The site on this HutD-family protein from Xanthomonadaceae poses a problem of mixed chemistry. It is built mostly from loops and chain ends, where acidic and basic side chains lie among exposed backbone and patches of nonpolar surface. A nanobody (VHH) must cover the nonpolar parts while finding partners for the polar groups it buries. All complexes described here are models, and the binding outcomes are predicted from them, not measured.

Target sequence: MVADLPAPQVLPAHEHRRERWRNGLGWTRQIMAWPAGDAHWLWRLSVAEIEQPAPYSTFPGVDREHVLLEGEGLRLRFGDGRLEALDPPGGRARFAGEVPVTGEPLGGRAVALNLMWRRDAFQAELLHRPLVGPMLFFAGGAETWLLYLRSGQARFDAASGLAPMAQGDAAVLAAPARRRFLLDGGGELLAMRLRLRTPG

Starting nanobody: QVQLQESGGGLVQPGGSLRLSCAASGLLPFIISMSWYRQAPGKERELVATTWIRSGSTQYADSVKGRFTISRDNAKNTVSLQMNSLKPEDTAVYYCNLILVLSGQLQDYWGQGTQVTVSS

Here is the predicted structure of the unmutated complex.
């Protein structure tokens, strides 16, 4: 359960499990849900492949951020009639998991990153970062980083013991006490910071 | 030491009702959620219901929606599960679970469980 933090690790793209949506209108590649194997997960990272207009599942108590990775665009049609366009490069939207949403790809198949988290437990921030040489991440205590390498290649410092990242790979950086992770390389990075909410 | 005490389990006929209660005691500085799980013999433990303390939102397994209601007492740190229209499939040991933040870290705690048996 939550007493065991996720191990720091690289989650290679070829190991992301691909599952057909129940409605048959898309695919999800789950990268990680934490805690693993529990319907009571507190955050979840995945990639959606959307081939035609498709309603999304709803997730009460969950906030979501959706980022276009591939395709000519993705339109989000909300239950109140609002439209939000995720255009290349890297168009994104944040929305509550309770809100009905239909994803409508523009010009064919769209691929989008999904970050989901329990709003009672976490605050989340998603950052687009060009990776040009070394970049530092501090994780520990109340703060976890999730990384997704959109393009390029990168390596962590040797002391970390972490595998290198290639395009489409993700990583989770977590520790019980503050720990430094150095990522070095080149490309385009999505960096997602999950911070435990505190009293007040 | 955080401690959870479940009560209210027992034997009931199909269609009947039971109310489970879980009281949390000890140092409880920042509670995230209180939940009920259940485990039937030979099956994996499954989430039944959650109440998220800060927002007040609730979550239910599909198999219990409309029949079970999770609620938090005004006395704080106590959560109840009202179980109506009980079915033999609801037979299980029911566990209380608490997630909290202590010293900047998530921790979870489990009760010892209370048996619910639904049979004619």
């Amino acid at each position: 359960m939550v007493a065991d933090l996720p191990a720091p690790q690289v989650l290679p793209a070829h190991e992301h499990r691909r599952e057909r949506w129940r409605n048959g209108l898309g695919w999800t590649r789950q990268i990680m849900a934490w805690p693993a194997g529990d319907a009571h997960w507190l955050w979840r990272l995945s990639v959606a492949e959307i081939e035609q207009p498709a309603p999304y599942s709803t997730f009460p108590g969950v906030d979501r951020e959706h980022v276009l990775l591939e395709g000519e665009g993705l339109r989000l049609r909300f239950g109140d009639g609002r439209l939000e366009a995720l255009d290349p490069p890297g168009g994104r939207a944040r929305f509550a998991g309770e809100v009905p949403v239909t994803g409508e790809p523009l010009g064919g198949r769209a691929v989008a990153l999904n970050l989901m988290w329990r709003r009672d437990a976490f605050q989340a921030e998603l950052l687009h970062r060009p990776l040009v040489g070394p970049m530092l991440f501090f994780a520990g205590g109340a703060e976890t980083w999730l990384l997704y390498l959109r393009s390029g290649q990168a390596r962590f410092d040797a002391a970390s013991g972490l595998a290198p990242m290639a395009q489409g790979d993700a990583a989770v950086l977590a520790a019980p006490a503050r720990r430094r992770f150095l990522l070095d390389g080149g490309g385009e990075l999505l960096a997602m910071r999950l911070r435990l909410r505190t009293p007040g | 030491q955080v401690q959870l005490q479940e009560s209210g389990g027992g034997l009931v006929q199909p269609g009947g009702s039971l109310r489970l209660s879980c009281a949390a005691s000890g140092l409880l500085p920042f509670i995230i959620s209180m939940s009920w799980y259940r485990q039937a013999p030979g099956k994996e433990r499954e989430l039944v219901a959650t109440t998220w303390i800060r927002s007040g939102s609730t979550q239910y397994a599909d198999s219990v929606k409309g029949r079970f209601t999770i609620s938090r007492d005004n006395a704080k740190n106590t959560v109840s599960l009202q179980m109506n229209s009980l079915k033999p499939e609801d037979t299980a040991v029911y566990y209380c679970n608490l997630i909290l933040v202590l010293s900047g870290q998530l921790q979870d705690y489990w009760g010892q469980g209370t048996q619910v048996t639904v049979s004619s």

Numbering is sequential along each chain and follows no antibody scheme. Target residues are identified as such, and all others belong to the nanobody. Each variant is built on and compared with the running best, initially the starting design.

Variant 1 is Q107Y+D108S, in CDR3, where Gln107 grazes target Val2 and Asp108 rests against target Met1 and Val2. It ranks about the same, and the edits are not kept. Tyr107 covers target Met1, Val2 and Ala3, and Leu106 gains a backbone hydrogen bond with target Asp4. Lost contacts at Ile99 and Leu106 may offset these gains.

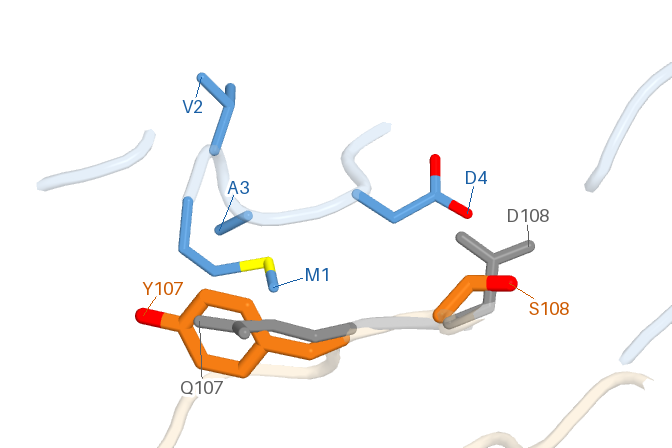
Q107Y+D108S beside target Met1, Val2, Ala3 and Asp4, with old side chains gray, new ones orange and target residues blue. In every panel, a dashed line is a polar contact in that particular model; the text goes by what most predictions agree on, which may be fewer bonds.

Variant 2, F30A+S55H, changes Phe30 in CDR1, which lies along target Arg197, Thr198 and Pro199, and Ser55 in CDR2, which hydrogen-bonds to target Asp120. It ranks worse and is dropped. Ala30 reaches only target Pro199. His55 meets target Pro60, Gly61 and Glu98 but loses the side-chain bond to target Asp120. Either loss could be responsible.

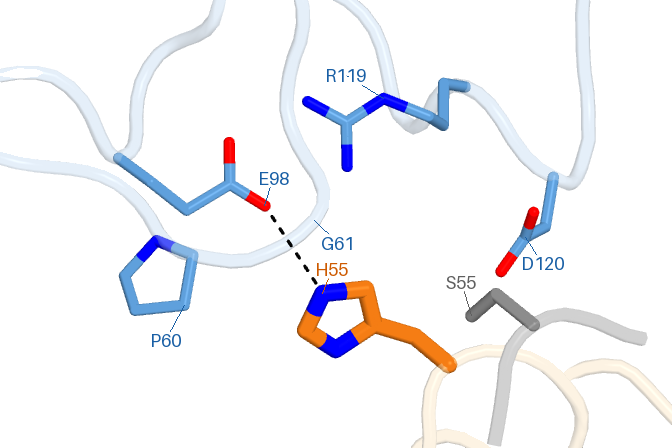
S55H with target Pro60, Gly61, Glu98, Arg119 and Asp120.

Variant 3 carries R54L+L106F. Arg54 makes a backbone hydrogen bond to target Asp120 and sits near the like-charged target Arg197, while Leu106 contacts target Val2, Trp34 and Leu196. By the model, this variant is far less likely to bind, and it is discarded. Leu54 keeps the backbone bond, and Phe106 additionally reaches target Leu42, Ala121 and Phe122, but Ser35 and Thr50 lose their bonds to target His40. The larger ring may shift the binder, or the positive charge may be missed.

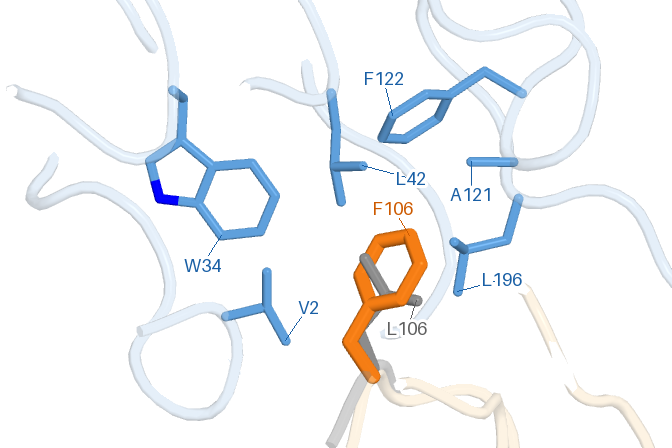
L106F among target Val2, Trp34, Leu42, Ala121, Phe122 and Leu196.

In variant 4, S55T+I99L+Q107Y, the original residues bond to target Asp120 (Ser55), contact target Val2 and His40 (Ile99), and brush target Val2 (Gln107). The ranking is worse, so the starting design stays. Thr55 leans on target Arg119, Leu99 on target Leu42 and Tyr107 on target Met1. Position 55 no longer bonds to target Asp120 in this model, which may explain the decline.

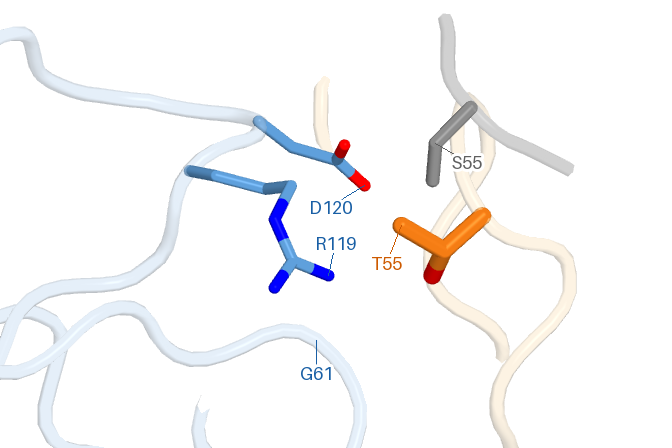
S55T with target Gly61, Arg119 and Asp120.

Variant 5, S35L+Q59N+Q105V, replaces residues that hydrogen-bond to the target's His40, Arg118 and Pro176 backbone, respectively. It ranks below the running best and is set aside. Leu35 offers target His40 only nonpolar contact, the shorter Asn59 scarcely reaches target Arg118, and Val105 has no stable partner. Giving up these bonds with little in return is the likely cost.

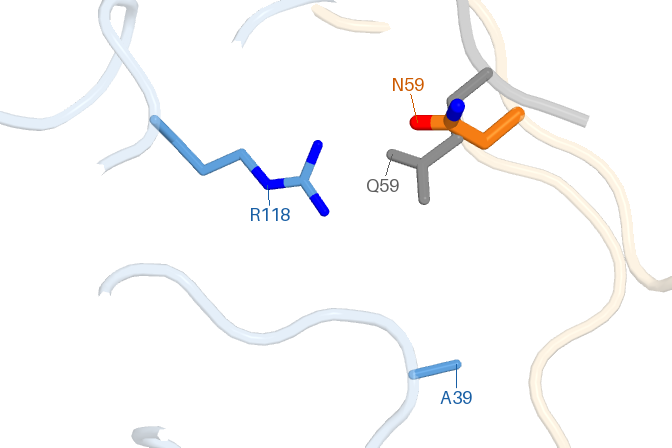
Q59N with target Ala39 and Arg118.

Variant 6 combines F30Y+I99L+D108S. Phe30 lies on the target's C-terminal segment, Ile99 on target Val2 and His40, and Asp108 on target Met1 and Val2. It ranks better and becomes the running best. Tyr30 retains target Arg197 and Pro199 and adds a hydrogen bond to the target Asp120 backbone. Leu99 moves to target Leu42, Ser108 pairs its backbone with that of target Met1, and Ser33 gains a bond to target His40. These changes plausibly improve the fit, though no edit can be credited alone.

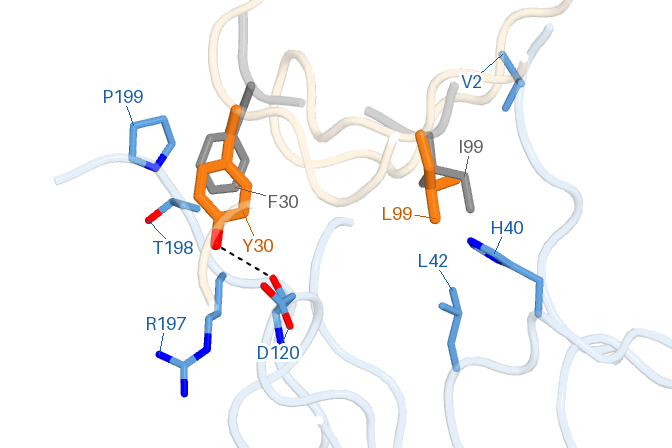
F30Y and I99L with target Val2, His40, Leu42, Asp120, Arg197, Thr198 and Pro199.

Variant 7 is T50W+W52D, in CDR2. Thr50 touches target His40, and Trp52 spans target His40, Leu42, Arg118 and Asp120. The variant ranks far worse and is rejected. It cannot be placed reliably on the target, so its contacts are unknown. Asp52 probably removes a broad contact surface and brings negative charge near target Asp120, while Trp50 may crowd target His40.

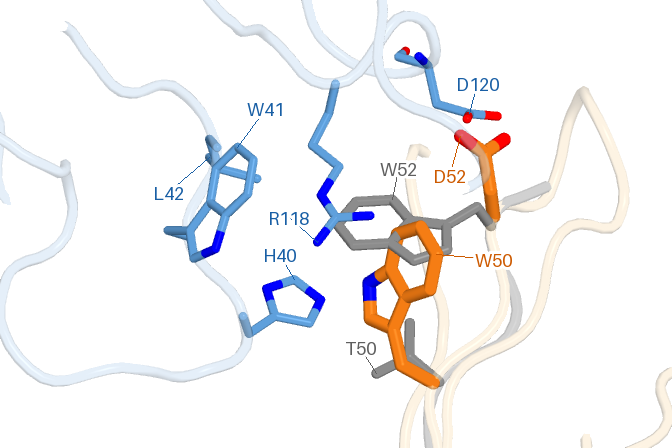
T50W+W52D, overlaid on the earlier design's pose, with target His40, Trp41, Leu42, Arg118 and Asp120.

Variant 8, S33V+S35T+R54Q, alters the serines bonded to target His40 and the arginine lying against target Asp120 and Arg197. The model finds it less likely to bind, and it is not retained. Val33 and Thr35 only skim target His40, while Gln54 keeps its backbone bond to target Asp120. Branched side chains may fit poorly beside the histidine, and neutralizing position 54 may also contribute.

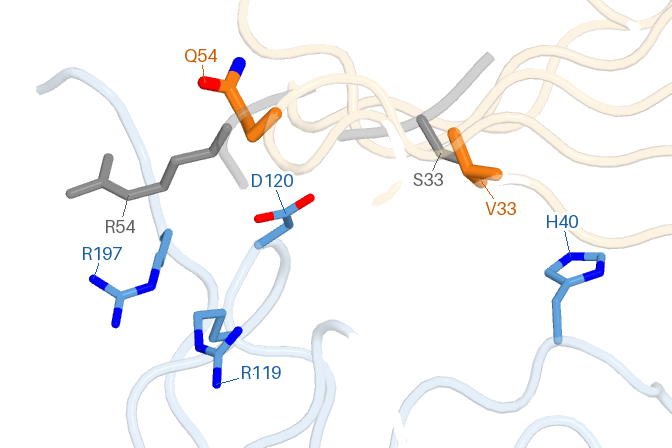
S33V and R54Q with target His40, Arg119, Asp120 and Arg197.

Variant 9 introduces Y30N+S57T. Tyr30 bridges the target's Asp120 backbone, Arg197 and Pro199, whereas Ser57 lightly touches target Pro60 and Gly61. It ranks far worse, leaving variant 6 in place. Asn30 holds only target Pro199, Thr57 makes no lasting contact, and the serine bonds to target His40 disappear. Together with the alanine variant, this suggests that position 30 needs a large ring.

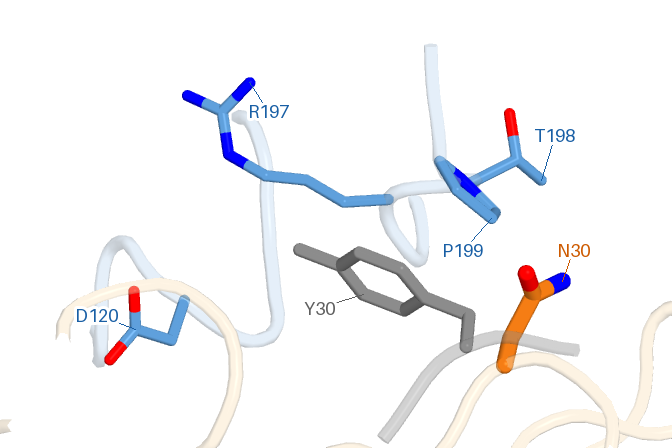
Y30N with target Asp120, Arg197, Thr198 and Pro199.

Variant 10 is S33E+W52Q+Q107F. Ser33 bonds to target His40, Trp52 covers the surface from target His40 to Asp120, and Gln107 grazes the target's N-terminus. It ranks worse and is not adopted. Glu33 preserves the bond, Phe107 meets target Val2, and Gln52 bonds to the backbone of target Gly61 and Asp120. However, position 52 loses target His40, Leu42 and Arg118, so the new bonds apparently do not replace the indole surface.

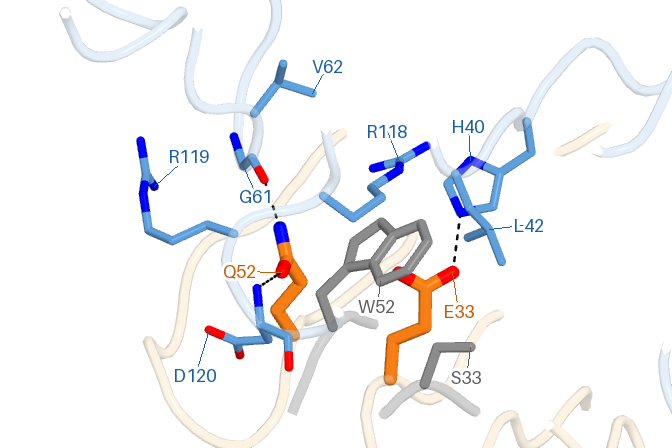
S33E and W52Q with target His40, Leu42, Gly61, Val62, Arg118, Arg119 and Asp120.

Variant 11, Y30F+R54I+S55T, edits residues that each hydrogen-bond to target Asp120. Binding is far less likely by the model, and the edits are dropped. Phe30 loses its bond but lies along target Arg197 to Pro199, Ile54 keeps only the backbone bond, and Thr55 retains the serine's bonds. Ile54 is a reasonable suspect, since the earlier variants with neutral residues here also rank worse.

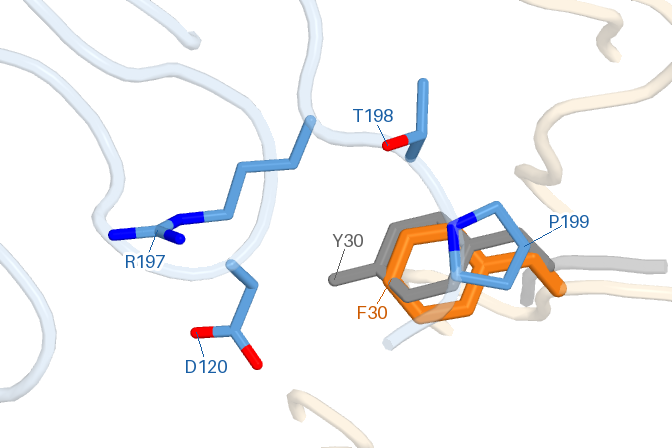
Y30F with target Asp120, Arg197, Thr198 and Pro199.

Variant 12 carries Q105E+L106E. Gln105 bonds to the target Pro176 backbone, and Leu106 nestles among target Ala3, Trp34 and Leu196. It ranks far below the running best and is discarded. No dependable binding geometry emerges. A likely reason is the cost of burying a carboxylate in the leucine's nonpolar site. Glutamate also cannot donate a side-chain hydrogen bond to a backbone carbonyl, as glutamine can.

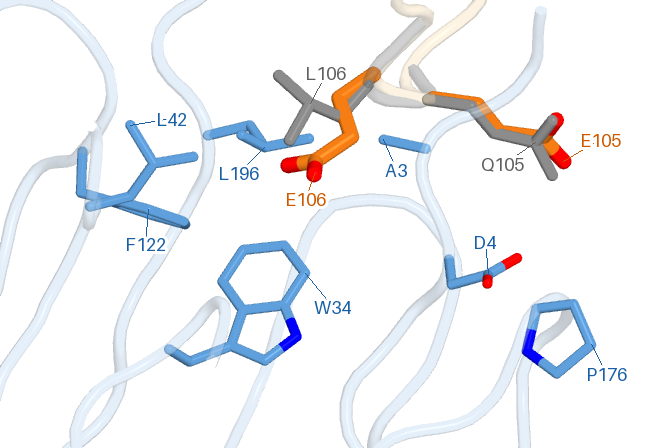
Q105E+L106E, overlaid on the earlier design's pose, with target Ala3, Asp4, Trp34, Leu42, Phe122, Pro176 and Leu196.

Variant 13, T50S+S108A, trims Thr50, which contacts target His40, and Ser108, whose backbone bonds to target Met1. The ranking is essentially unchanged, and variant 6 stays. Ser50 forms a hydrogen bond to target His40, while Ala108 only brushes target Met1. The gain and loss may cancel, or both may be minor.

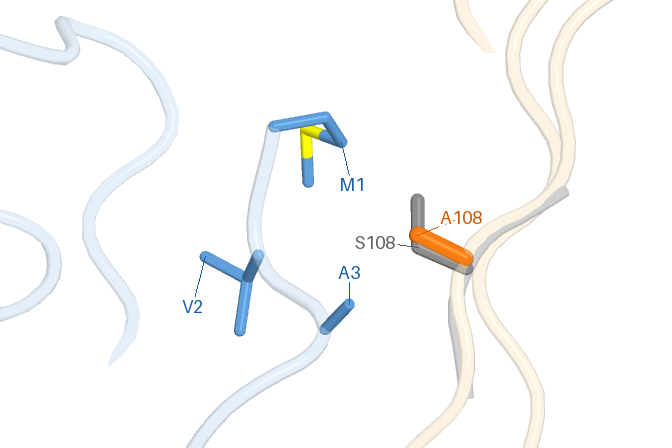
S108A with target Met1, Val2 and Ala3.

Variant 14 is I32V+R54K. Ile32 contacts target Asp120 and Ala121, and Arg54 lies against target Asp120 and Arg197. The model rates it about as likely to bind, and it is not kept. Val32 preserves the isoleucine's contacts, and Lys54 keeps just the backbone bond to target Asp120. That lysine is tolerated suggests positive charge is useful here, perhaps through attraction to the aspartate, although no salt bridge is modelled.

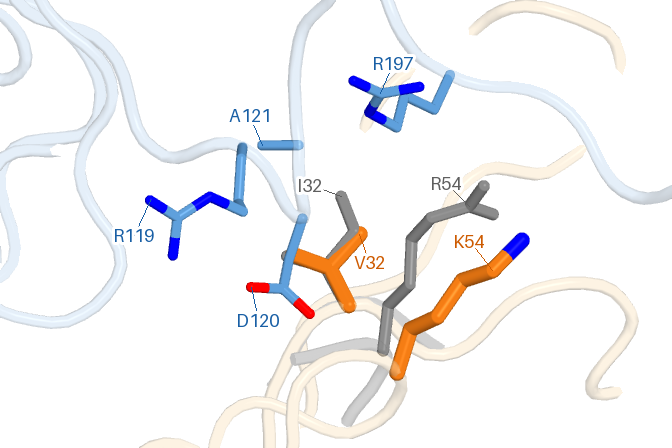
I32V+R54K with target Arg119, Asp120, Ala121 and Arg197.

Variant 15, S55T+S57V, changes the serine bonded to target Asp120 and the serine at the edge of target Pro60 and Gly61. It ranks better, and both edits are carried forward. Thr55 keeps its hydrogen bonds and adds contact with target Arg119 and Asp120, while Val57 settles against target Pro60. The added nonpolar surface seems to outweigh the loss of the Ser33 and Ser35 bonds to target His40. S55T also occurs in variants that rank worse, so any benefit depends on its context.

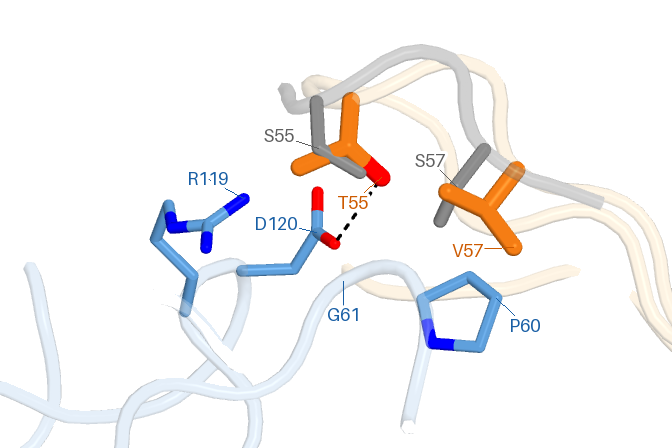
S55T+S57V with target Pro60, Gly61, Arg119 and Asp120.

Variant 16 introduces Y30F+Q107M. Tyr30 bonds to the target Asp120 backbone and contacts target Arg197 and Pro199, while Gln107 now rests on target Met1 and Val2. It ranks level with variant 15, which remains the running best. Phe30 trades the bond for contact with target Thr198, and Met107 keeps the glutamine's partners. The ring at position 30 therefore appears to matter more than its hydroxyl.

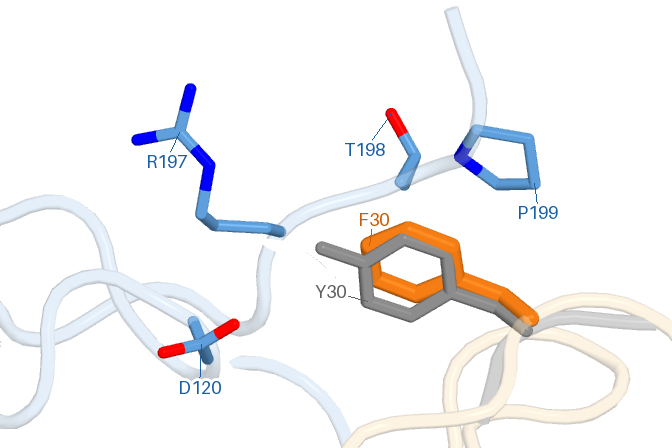
Y30F with target Asp120, Arg197, Thr198 and Pro199.

Variant 17 combines T58I+Q105L+Q107Y. Thr58 has no stable target contact, Gln105 touches target Val2 and bonds to the target Pro176 backbone, and Gln107 lies on target Met1 and Val2. The model finds it more likely to bind, and it becomes the running best. Leu105 fits against target Ala3, Gly141 and Pro176, Tyr107 covers target Met1 to Ala3, and the serine bonds to target His40 return. Broader nonpolar contact is a plausible cause, with leucine reaching surface that valine misses in variant 5. Ile58 still has no steady partner, so contacts do not explain any part it plays.

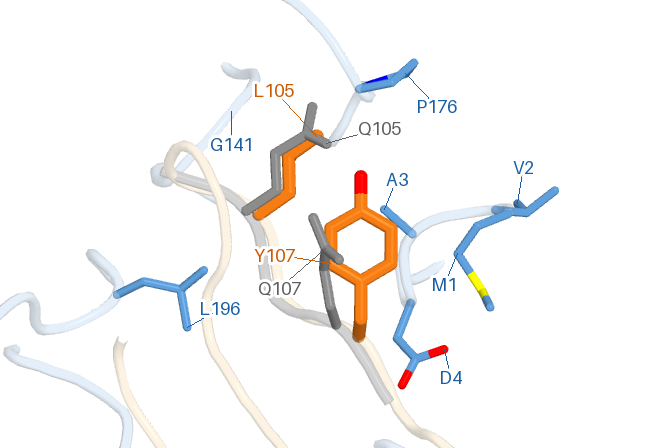
Q105L and Q107Y with target Met1, Val2, Ala3, Asp4, Gly141, Pro176 and Leu196.

Variant 18, I53V+L102F, edits Ile53, which grazes target Asp120, and Leu102, which has no consistent partner. It ranks about the same and is not adopted. Val53 remains marginal, and Phe102 reaches target Met1, a peripheral contact that seems to add little.

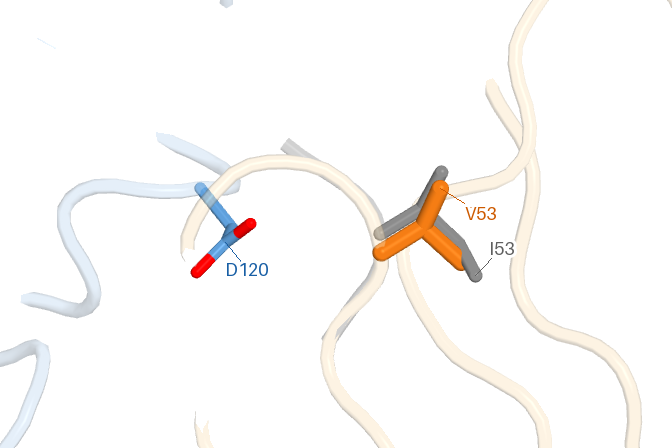
I53V beside target Asp120.

The best design overall is variant 17, which carries F30Y+S55T+S57V+T58I+I99L+Q105L+Q107Y+D108S. It ranks far better than the starting design, and its interface is predicted with confidence. In this model Tyr30 no longer bonds to target Asp120, and the backbones of Leu106 and Ser108 bond to target Asp4.

Final nanobody: QVQLQESGGGLVQPGGSLRLSCAASGLLPYIISMSWYRQAPGKERELVATTWIRTGVIQYADSVKGRFTISRDNAKNTVSLQMNSLKPEDTAVYYCNLLLVLSGLLYSYWGQGTQVTVSS

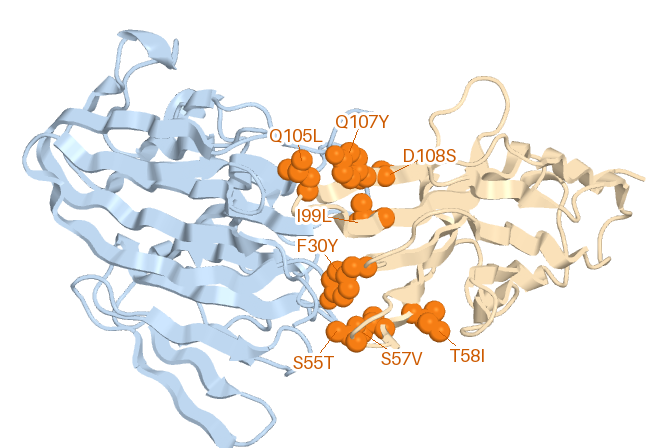
The whole final complex, with the target pale blue, the nanobody pale orange and side chains that differ from the start shown as orange spheres.

Because every variant combines edits, the preferences of single positions remain inferences. The predictions favor aromatic rings at position 30, against target Arg197 and Pro199, and at position 52, where tryptophan spans target His40, Leu42, Arg118 and Asp120. Around target Asp120 they favor arginine or lysine at 54 and a small hydroxyl side chain at 55, with Val57 against target Pro60. Small residues at 33, 35 and 50 suit target His40. The best design also keeps Tyr37 bonded to target Asp38, Gln59 to target Arg118, and the Gly104 backbone to target Ala142.

In CDR3, the predictions favor fitted nonpolar surface: Leu99 at target Leu42, Leu105 at target Pro176, Leu106 at target Trp34 and Leu196, and Tyr107 over the target's N-terminus. They disfavor shrinking the rings at 30 or 52, removing the charge at 54, crowding target His40, enlarging Leu106, and placing acidic side chains at 52 or at 105 and 106.